# A minibinder against an acyl-CoA dehydrogenase/oxidase domain protein

An exposed isoleucine marked the site, sharing a helical face with small side chains and acidic residues. It belonged to the target, an acyl-CoA dehydrogenase/oxidase C-terminal domain-containing protein from Actinomycetes.

Target sequence: MNADQARRSARAHGLTATLTTMHDTLPERVLPCGPSGCCVLPEPALHDVAGVWTAGTVAVLDPAAVERLGRVETPDGPLAAVRYRGAPGPAGVPAPWSDWLARLAGLRLGLSEALLDATVAHLGDRRVGDTPLLLQQMIKGALADAVTEQIEIKIQLTGTPPPAESLAALHRQITMTDRMLLRLLGASGFTADGPGAVVNASELLADAWIGGEGWVP

Starting minibinder, 90 residues: MTVEEELKELQLRLTKLKKNPDPEEAKKLEKDFVELVDNVNEDEVADEDLDDLDDFEKKLLLFLPDDFKEILGKDSPVQIEIKKRKKKKR

Backbone model:
């Protein structure tokens, strides 16, 4: 499953289903930990991991080194947040993990496109007088900004695989786009099983790789 | 060029319009999109490409002037092609 396939799947089937399919495609059932050993993955997939990246190679996973940090609820299934306490990988992202990080950006972009669809639908149902809220120029400007960001991200993901530094920037760009869209939803975006929960899970997926040492699920 | 490749070019042009507004380019972009849709071979086009065309049309309507949106709101070219394809698949 490449980045564009992950995007389409996330848009159609949601976060947990797509991430499950992505994990099923990993060679040697590797736990895809970021540089600090952090990972967010579907709860059932955790039972199937057998390897881990260390210093540019795959080592046998030591189950005693897997620390459960928490459970992340999403509308389409639970995720596990874990830390592998073995030898952490080097700073930055090794070349094999660049493909994973690009696929993850694809998944997150698809979720962002679904968020845009939901935002447009929500604003189209709201009116100020006889005019849908969607047609107000400030609202249209914000939506156009989000569309532009999503298109630019998509184009970068469908070309030559970006270097690790560019992937980190793409992930940050997705996070900022999602937050802009959530602001347009207002209170509707922050209901218990609403769009905010999916955005938070999406951010945790990225932050396991590009977040600071203070990463907490 | 494939539908995917032609649509990617139209998407790039749309991002440039956001950064550098140009009413004549906006008209040409819409015209080129309608021509792309009109030239779609219903028997050969993938479902994914039709979904992408529909998605781009909805996004294009967010950028276009309100008077142009009124004209498109009657019978969207992409919606007509999607309906033809769905009728054939049923």
């Amino acid at each position: 499953m490449n980045a564009d396939q992950a995007r389409r799947s996330a848009r159609a089937h949601g976060l947990t289903a797509t991430l499950t399919t992505m994990h099923d495609t990993l060679p040697e059932r590797v736990l895809p930990c970021g540089p600090s050993g952090c990972c967010v993955l579907p709860e059932p997939a955790l039972h199937d991991v057998a390897g881990v990246w260390t210093a540019g190679t795959v080592a046998v996973l030591d189950p005693a080194a897997v620390e459960r940090l928490g459970r992340v609820e999403t509308p389409d299934g639970p995720l596990a947040a874990v830390r592998y306490r073995g030898a952490p990988g080097p700073a930055g992202v090794p070349a094999p993990w660049s493909d994973w990080l690009a696929r993850l950006a694809g998944l997150r972009l698809g979720l962002s496109e679904a968020l845009l669809d939901a935002t447009v639908a929500h604003l189209g149902d709201r009116r100020v007088g006889d005019t849908p809220l969607l047609l107000q120029q400030m609202i249209k400007g914000a939506l156009a900004d989000a569309v532009t960001e999503q298109i630019e991200i998509k184009i970068q993901l469908t070309g030559t695989p970006p270097p690790a530094e560019s992937l980190a920037a793409l992930h940050r760009q997705i996070t900022m786009t999602d937050r802009m869209l959530l602001r347009l939803l207002g209170a509707s975006g922050f209901t218990a099983d609403g769009p905010g929960a999916v955005v938070n899970a999406s951010e945790l997926l990225a932050d396991a790789w590009i977040g600071g040492e203070g990463w907490v699920p | 060029m494939t539908v995917e490749e032609e649509l990617k070019e139209l998407q790039l042009r749309l991002t440039k319009l956001k950064k550098n507004p140009d009413p004549e380019e906006a008209k040409k972009l819409e015209k080129d999109f309608v021509e792309l849709v009109d030239n779609v071979n219903e028997d050969e086009v993938a479902d994914e490409d039709l979904d992408d065309l529909d998605d781009f049309e909805k996004k294009l309507l967010l950028f276009l002037p309100d008077d142009f949106k009124e004209i498109l709101g009657k019978d969207s070219p992409v919606q007509i092609e999607i309906k033809k394809r769905k009728k054939k698949k049923r």

That isoleucine, target Ile151, lay against Gln11 and Thr15 of the binder's helix 1, while helix 3 ran from target Arg8 and Arg11 toward Ala144 and Val147. Every structure and verdict on binding here came from computation, not experiment. Each candidate carried one binder mutation and was compared with the working design, the best sequence up to that point.

## The end of helix 3 and its neighbor, helix 4

The first candidate had valine in place of Phe63, a helix 3 residue that rested on target Ala144 and Val147. The modelled interface improved greatly, and the mutation was kept. Valine touched the same residues, so the contacts alone did not explain the gain. Perhaps a compact side chain suited this patch of small hydrophobic groups better than a bulky ring.

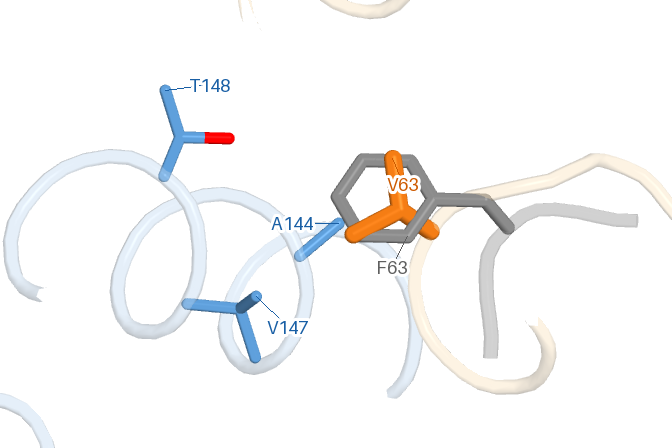
Valine (orange) in place of binder Phe63 (gray), with target Ala144, Val147 and Thr148 in blue. Only one of the repeated predictions is pictured each time, with dashes for its possible hydrogen bonds; the text counts only contacts that most of the models share.

On helix 4, glutamate was tried in place of Phe68, which had no consistent contact with the target. This was predicted to be neutral, and phenylalanine stayed. Glutamate found no partner either, which probably explained why so different a side chain mattered so little.

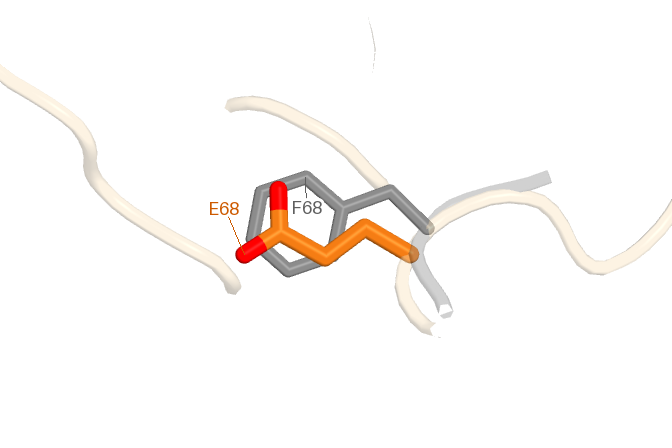
Glutamate in place of binder Phe68, with no target residue near enough to draw.

Back on helix 3, tyrosine went in place of Leu62, which lay against target Val120 and Val147. The candidate came out behind in the prediction and was dropped. Tyrosine kept those contacts and also reached target Leu116, but its rigid ring and polar hydroxyl may have fitted this aliphatic surface poorly.

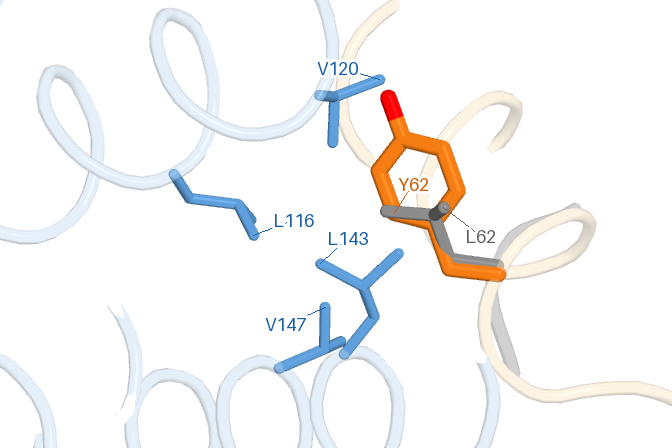
Tyrosine in place of binder Leu62, with target Leu116, Val120, Leu143 and Val147.

## Around the charged borders of the site

Next came arginine in place of Lys18, a helix 1 residue that leaned on target Ala144, Asp145 and Thr148 and formed a salt bridge with the aspartate. The mutation was predicted to be beneficial and joined Val63 in the working design. Arginine preserved the bridge and the packing against Ala144 and Thr148, and added a hydrogen bond to the backbone of target Gly141. Its broad guanidinium group, able to serve both polar partners at once, was the likely advantage.

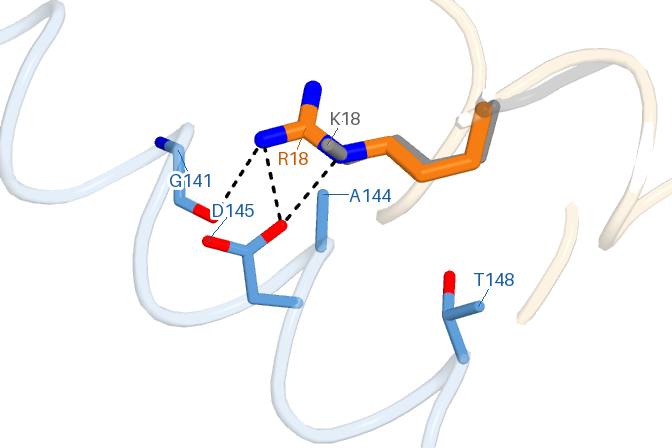
Arginine in place of binder Lys18, with target Gly141, Ala144, Asp145 and Thr148.

Glutamate in place of Phe68 was then tested on this new background, where the ring still lacked a regular target partner. The prediction hardly moved, and the mutation was not adopted. As before, the glutamate made no lasting contact.

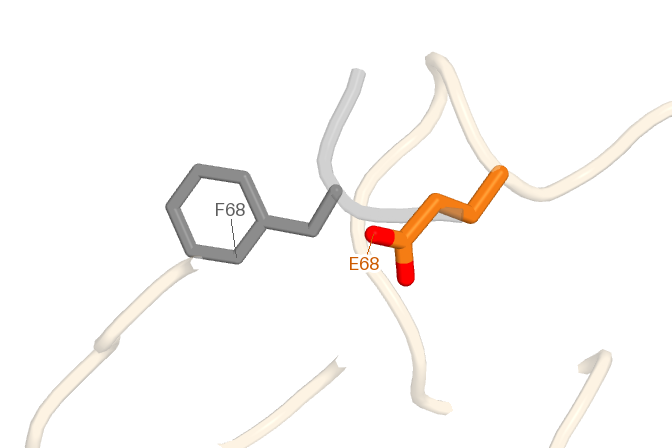
Glutamate in place of binder Phe68, with the old binder laid onto the new pose and no target residue near enough to draw.

Another candidate put glutamate in place of Asp51, a helix 3 residue that did not reliably engage the target. It was predicted to be tolerated, without benefit, so aspartate remained. The longer side chain formed a salt bridge with target Arg8, but surface ion pairs often barely repay the cost of shedding water, which may have been the case here.

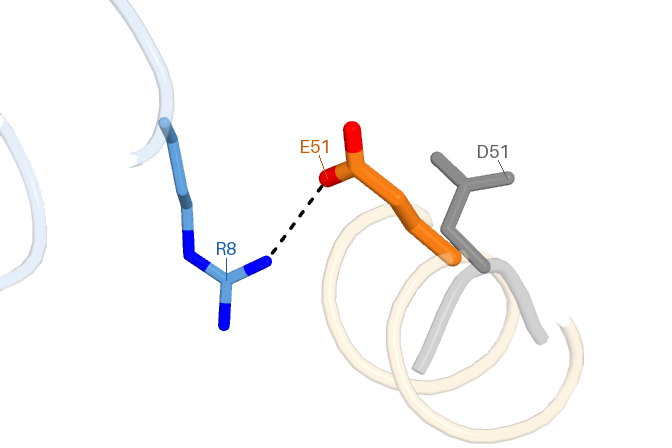
Glutamate in place of binder Asp51, with target Arg8.

Further along helix 3, valine was put in place of Lys59. The lysine paired with target Glu113 and lay across Val147 and Ile151, although it also sat near the like charge of target Arg11. The modelled interface deteriorated sharply, and lysine was retained. Valine held only the Val147 contact, while binder Leu62 left target Val120 and Val147 for Leu143. Lysine's reach and salt bridge apparently outweighed any repulsion.

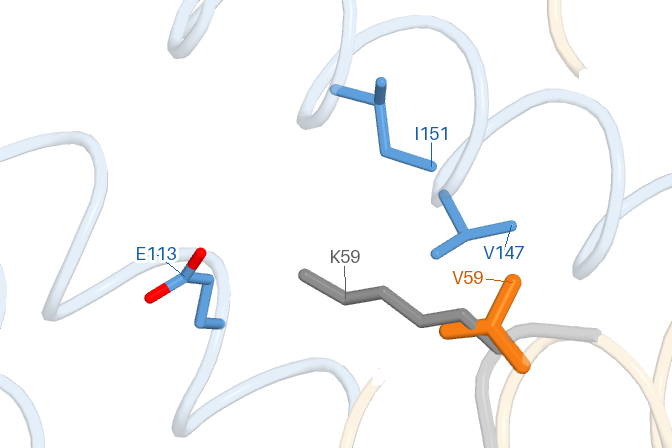
Valine in place of binder Lys59, with target Glu113, Val147 and Ile151.

## The middle of helix 1 and an outlying loop

Histidine was tried in place of Leu14, which only grazed target Ile151. By the model, this candidate was far less likely to bind, and it was set aside. Histidine found no stable contact, and the pose shifted, separating binder Lys8, Leu62 and Asp66 from target Ile155, Val147 and Lys140, respectively. Such scattered losses suggested that leucine helped position the binder's own helices.

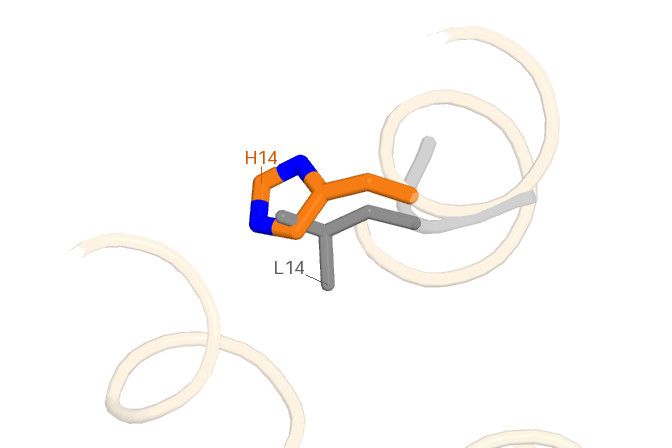
Histidine in place of binder Leu14, with the old binder laid onto the new pose and no target residue near enough to draw.

Tyrosine in place of Leu14 exchanged the same light touch on Ile151 for a larger ring. It was predicted to be deleterious and was not kept. Tyrosine hydrogen-bonded to target Thr148 and packed against it and Ile151, while binder Asp52 gained salt bridges to target Arg7 and Lys154 and binder Phe56 met Ile151. However, binder Lys59 lost Ile151 and Leu62 lost Val147, so the new contacts may have come at the cost of seating helix 3 less well.

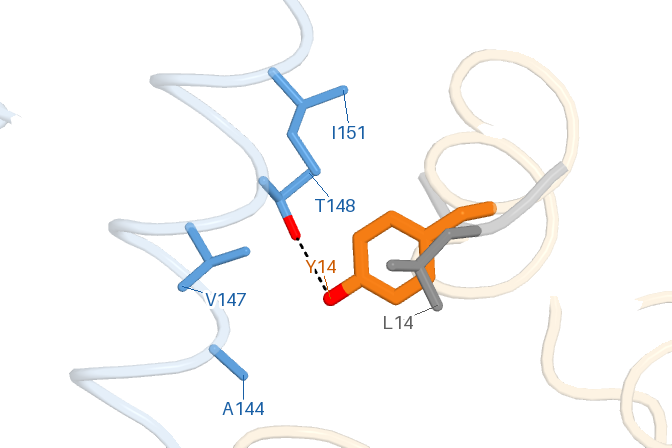
Tyrosine in place of binder Leu14, with target Ala144, Val147, Thr148 and Ile151.

Next door, valine went in place of Thr15, which nestled against target Thr148, Ile151 and Glu152. The two designs came out about level in the prediction, and threonine stayed. Valine made the same contacts, suggesting that their shared branched shape mattered more than the hydroxyl.

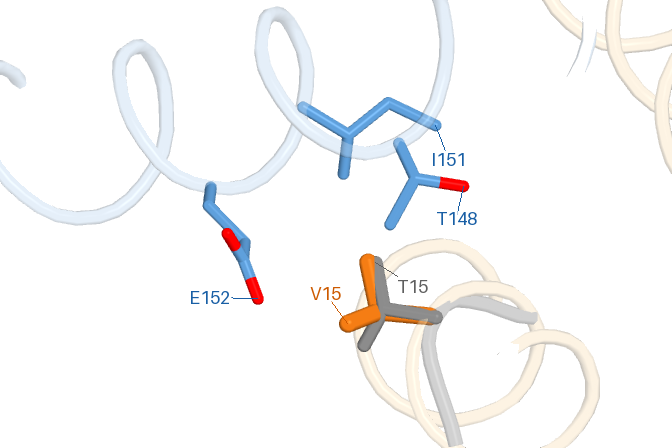
Valine in place of binder Thr15, with target Thr148, Ile151 and Glu152.

In a loop beyond helix 4, glutamate was tried in place of Asp75, which had no persistent target contact. The modelled interface was essentially unchanged, and the working design stood. Glutamate likewise stayed unengaged, presumably offering the same charge to solvent.

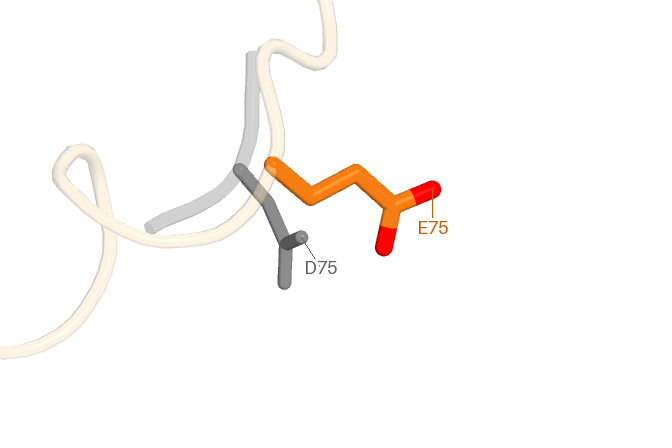
Glutamate in place of binder Asp75, with no target residue near enough to draw.

On helix 1, tyrosine was put in place of Lys19, the salt-bridge partner of target Glu152. The mutation was predicted to be severely damaging and was discarded. The model could not place this binder reliably, leaving no new contacts to interpret. Loss of the charge pair was a plausible cause, though the ring's bulk could also have contributed.

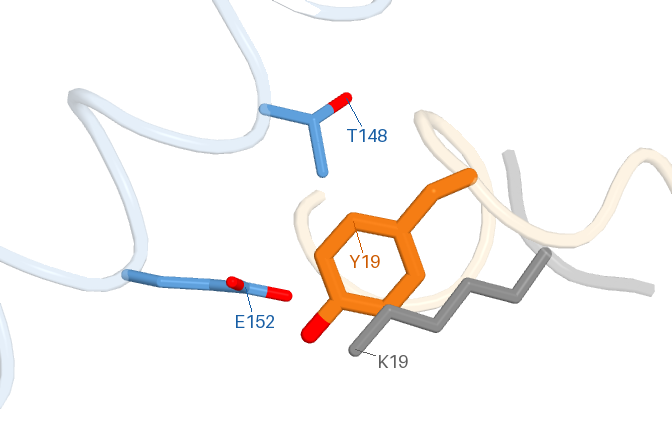
Tyrosine in place of binder Lys19, with the variant laid onto the earlier design's pose beside target Thr148 and Glu152.

Isoleucine in place of Leu14 changed only the branching of the side chain that brushed target Ile151. This candidate fell behind in the prediction, so leucine remained. Isoleucine settled against Ile151, but binder Lys59 lost that residue and binder Lys8 lost target Ile155. Even an isomer seemed enough to disturb the surrounding packing.

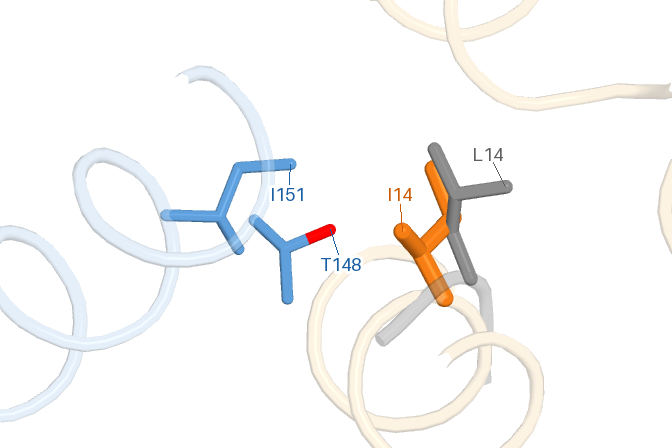
Isoleucine in place of binder Leu14, with target Thr148 and Ile151.

## The loop after helix 3 and the main contact helices

Serine was tried in place of Pro65, a loop residue with no sustained hold on the target. The candidate came out ahead in the prediction and became the working design. Serine itself only skimmed target Lys140, but binder Lys58 gained a salt bridge to target Asp117 and packing against Val120, and binder Leu62 reached target Leu143. Releasing proline's backbone constraint may have let helix 3 settle more closely.

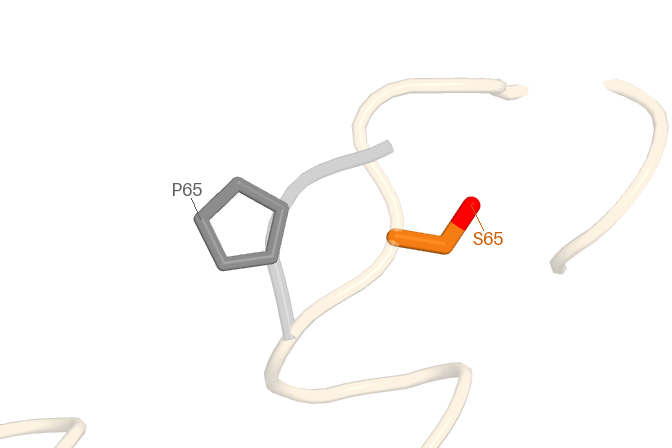
Serine in place of binder Pro65, with no target residue near enough to draw.

With Ser65 present, glutamate was again put in place of Asp51, which still had no regular partner. The mutation was predicted to be neutral and was left out. Glutamate made only glancing contact with target Arg8, while binder Lys58 lost Asp117 and Val120 and binder Leu72 lost target Val128. The contacts did not reveal why those losses cost so little.

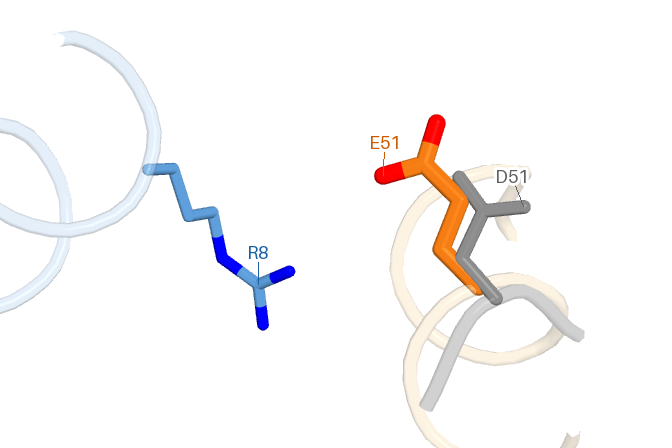
Glutamate in place of binder Asp51, beside target Arg8.

Methionine in place of Leu14 brought a flexible chain to the position at the fringe of target Ile151. The modelled interface deteriorated badly, and the mutation was rejected. Methionine scarcely reached target Val147 and Ile151, binder Lys58 parted from Asp117 and Val120, and binder Phe68 lost a contact it had by then acquired with target Val128. As with the other replacements, leucine's particular shape appeared to matter for the arrangement of the binder.

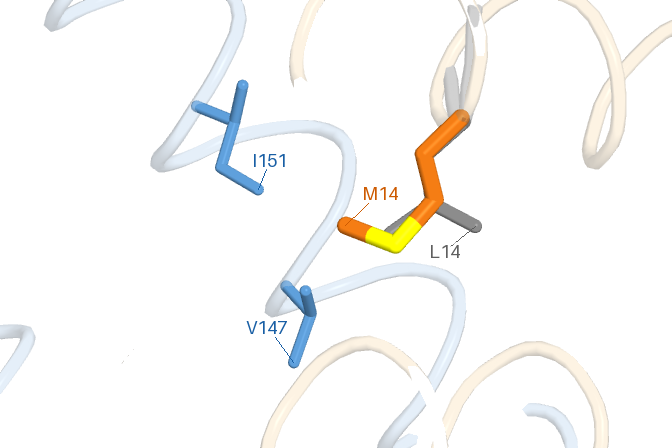
Methionine in place of binder Leu14, with target Val147 and Ile151.

Leucine was also tested in place of Arg18, which bonded to target Gly141 and Asp145 and rested on Ala144 and Thr148. By the model, the candidate was less likely to bind, and arginine stayed. Leucine kept only Ala144. Binder Asp52 gained salt bridges to target Arg7 and Lys154, but binder Lys58 lost Asp117 and Val120, and Leu62 lost Val147. A short hydrocarbon probably could not replace arginine's polar anchoring.

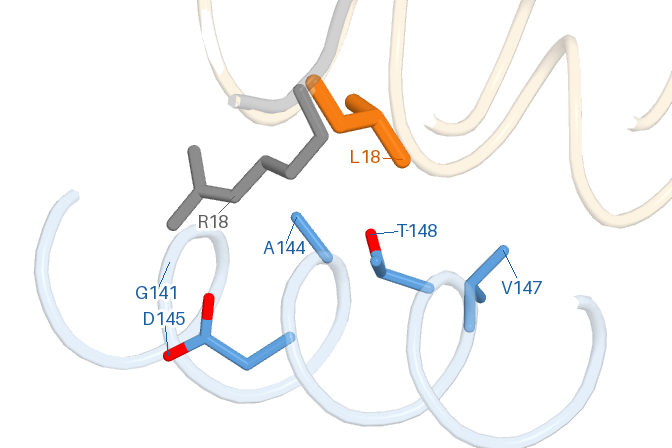
Leucine in place of binder Arg18, with target Gly141, Ala144, Asp145, Val147 and Thr148.

## The whole interface

The best design overall had valine in place of Phe63, arginine in place of Lys18 and serine in place of Pro65. It came out far ahead of the start in the prediction, with a confidently modelled interface.

Final sequence: MTVEEELKELQLRLTKLRKNPDPEEAKKLEKDFVELVDNVNEDEVADEDLDDLDDFEKKLLLVLSDDFKEILGKDSPVQIEIKKRKKKKR

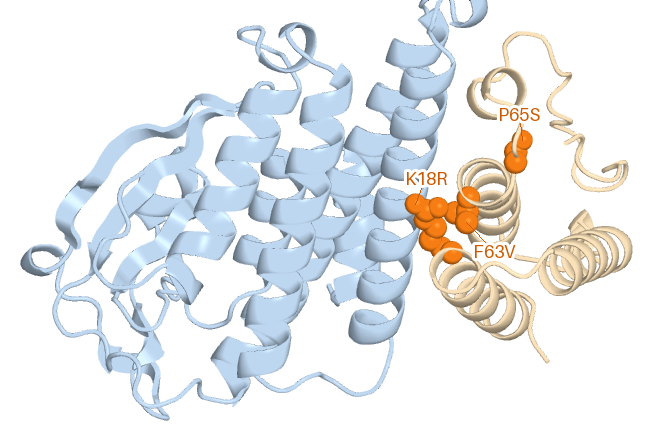
The final complex, with the target pale blue, the binder pale orange and the side chains that differ from the start as orange spheres.

On helix 1, the predictions favored positive residues facing the target's acids: Arg18 for Asp145 and the Gly141 backbone, and Lys19 for Glu152. Binder Lys8, Gln11, Leu12 and Thr15 covered target Ile151 and Ile155, with valine serving about equally at position 15. Leucine was preferred to every alternative tried at position 14, despite hardly touching the target.

On helix 3, they favored a long, positive Lys59 toward target Glu113, an aliphatic Leu62 among target Leu116, Val120, Leu143 and Val147, and a compact Val63 over Ala144 and Val147, followed by serine rather than proline in the loop. Binder Asp52, Asp55 and Lys58 paired with target Arg8, Arg11 and Asp117. Helix 4 also joined the final interface, around target Val128 and Lys140, so the earlier tolerance of glutamate at position 68 might not carry over.

The predictions disfavored aromatic rings at positions 14, 19, 62 and 63, and the uncharged replacements tried at 18, 19 and 59. Above all, they favored side chains that kept helices 1 and 3 seated together over those that simply added a local contact.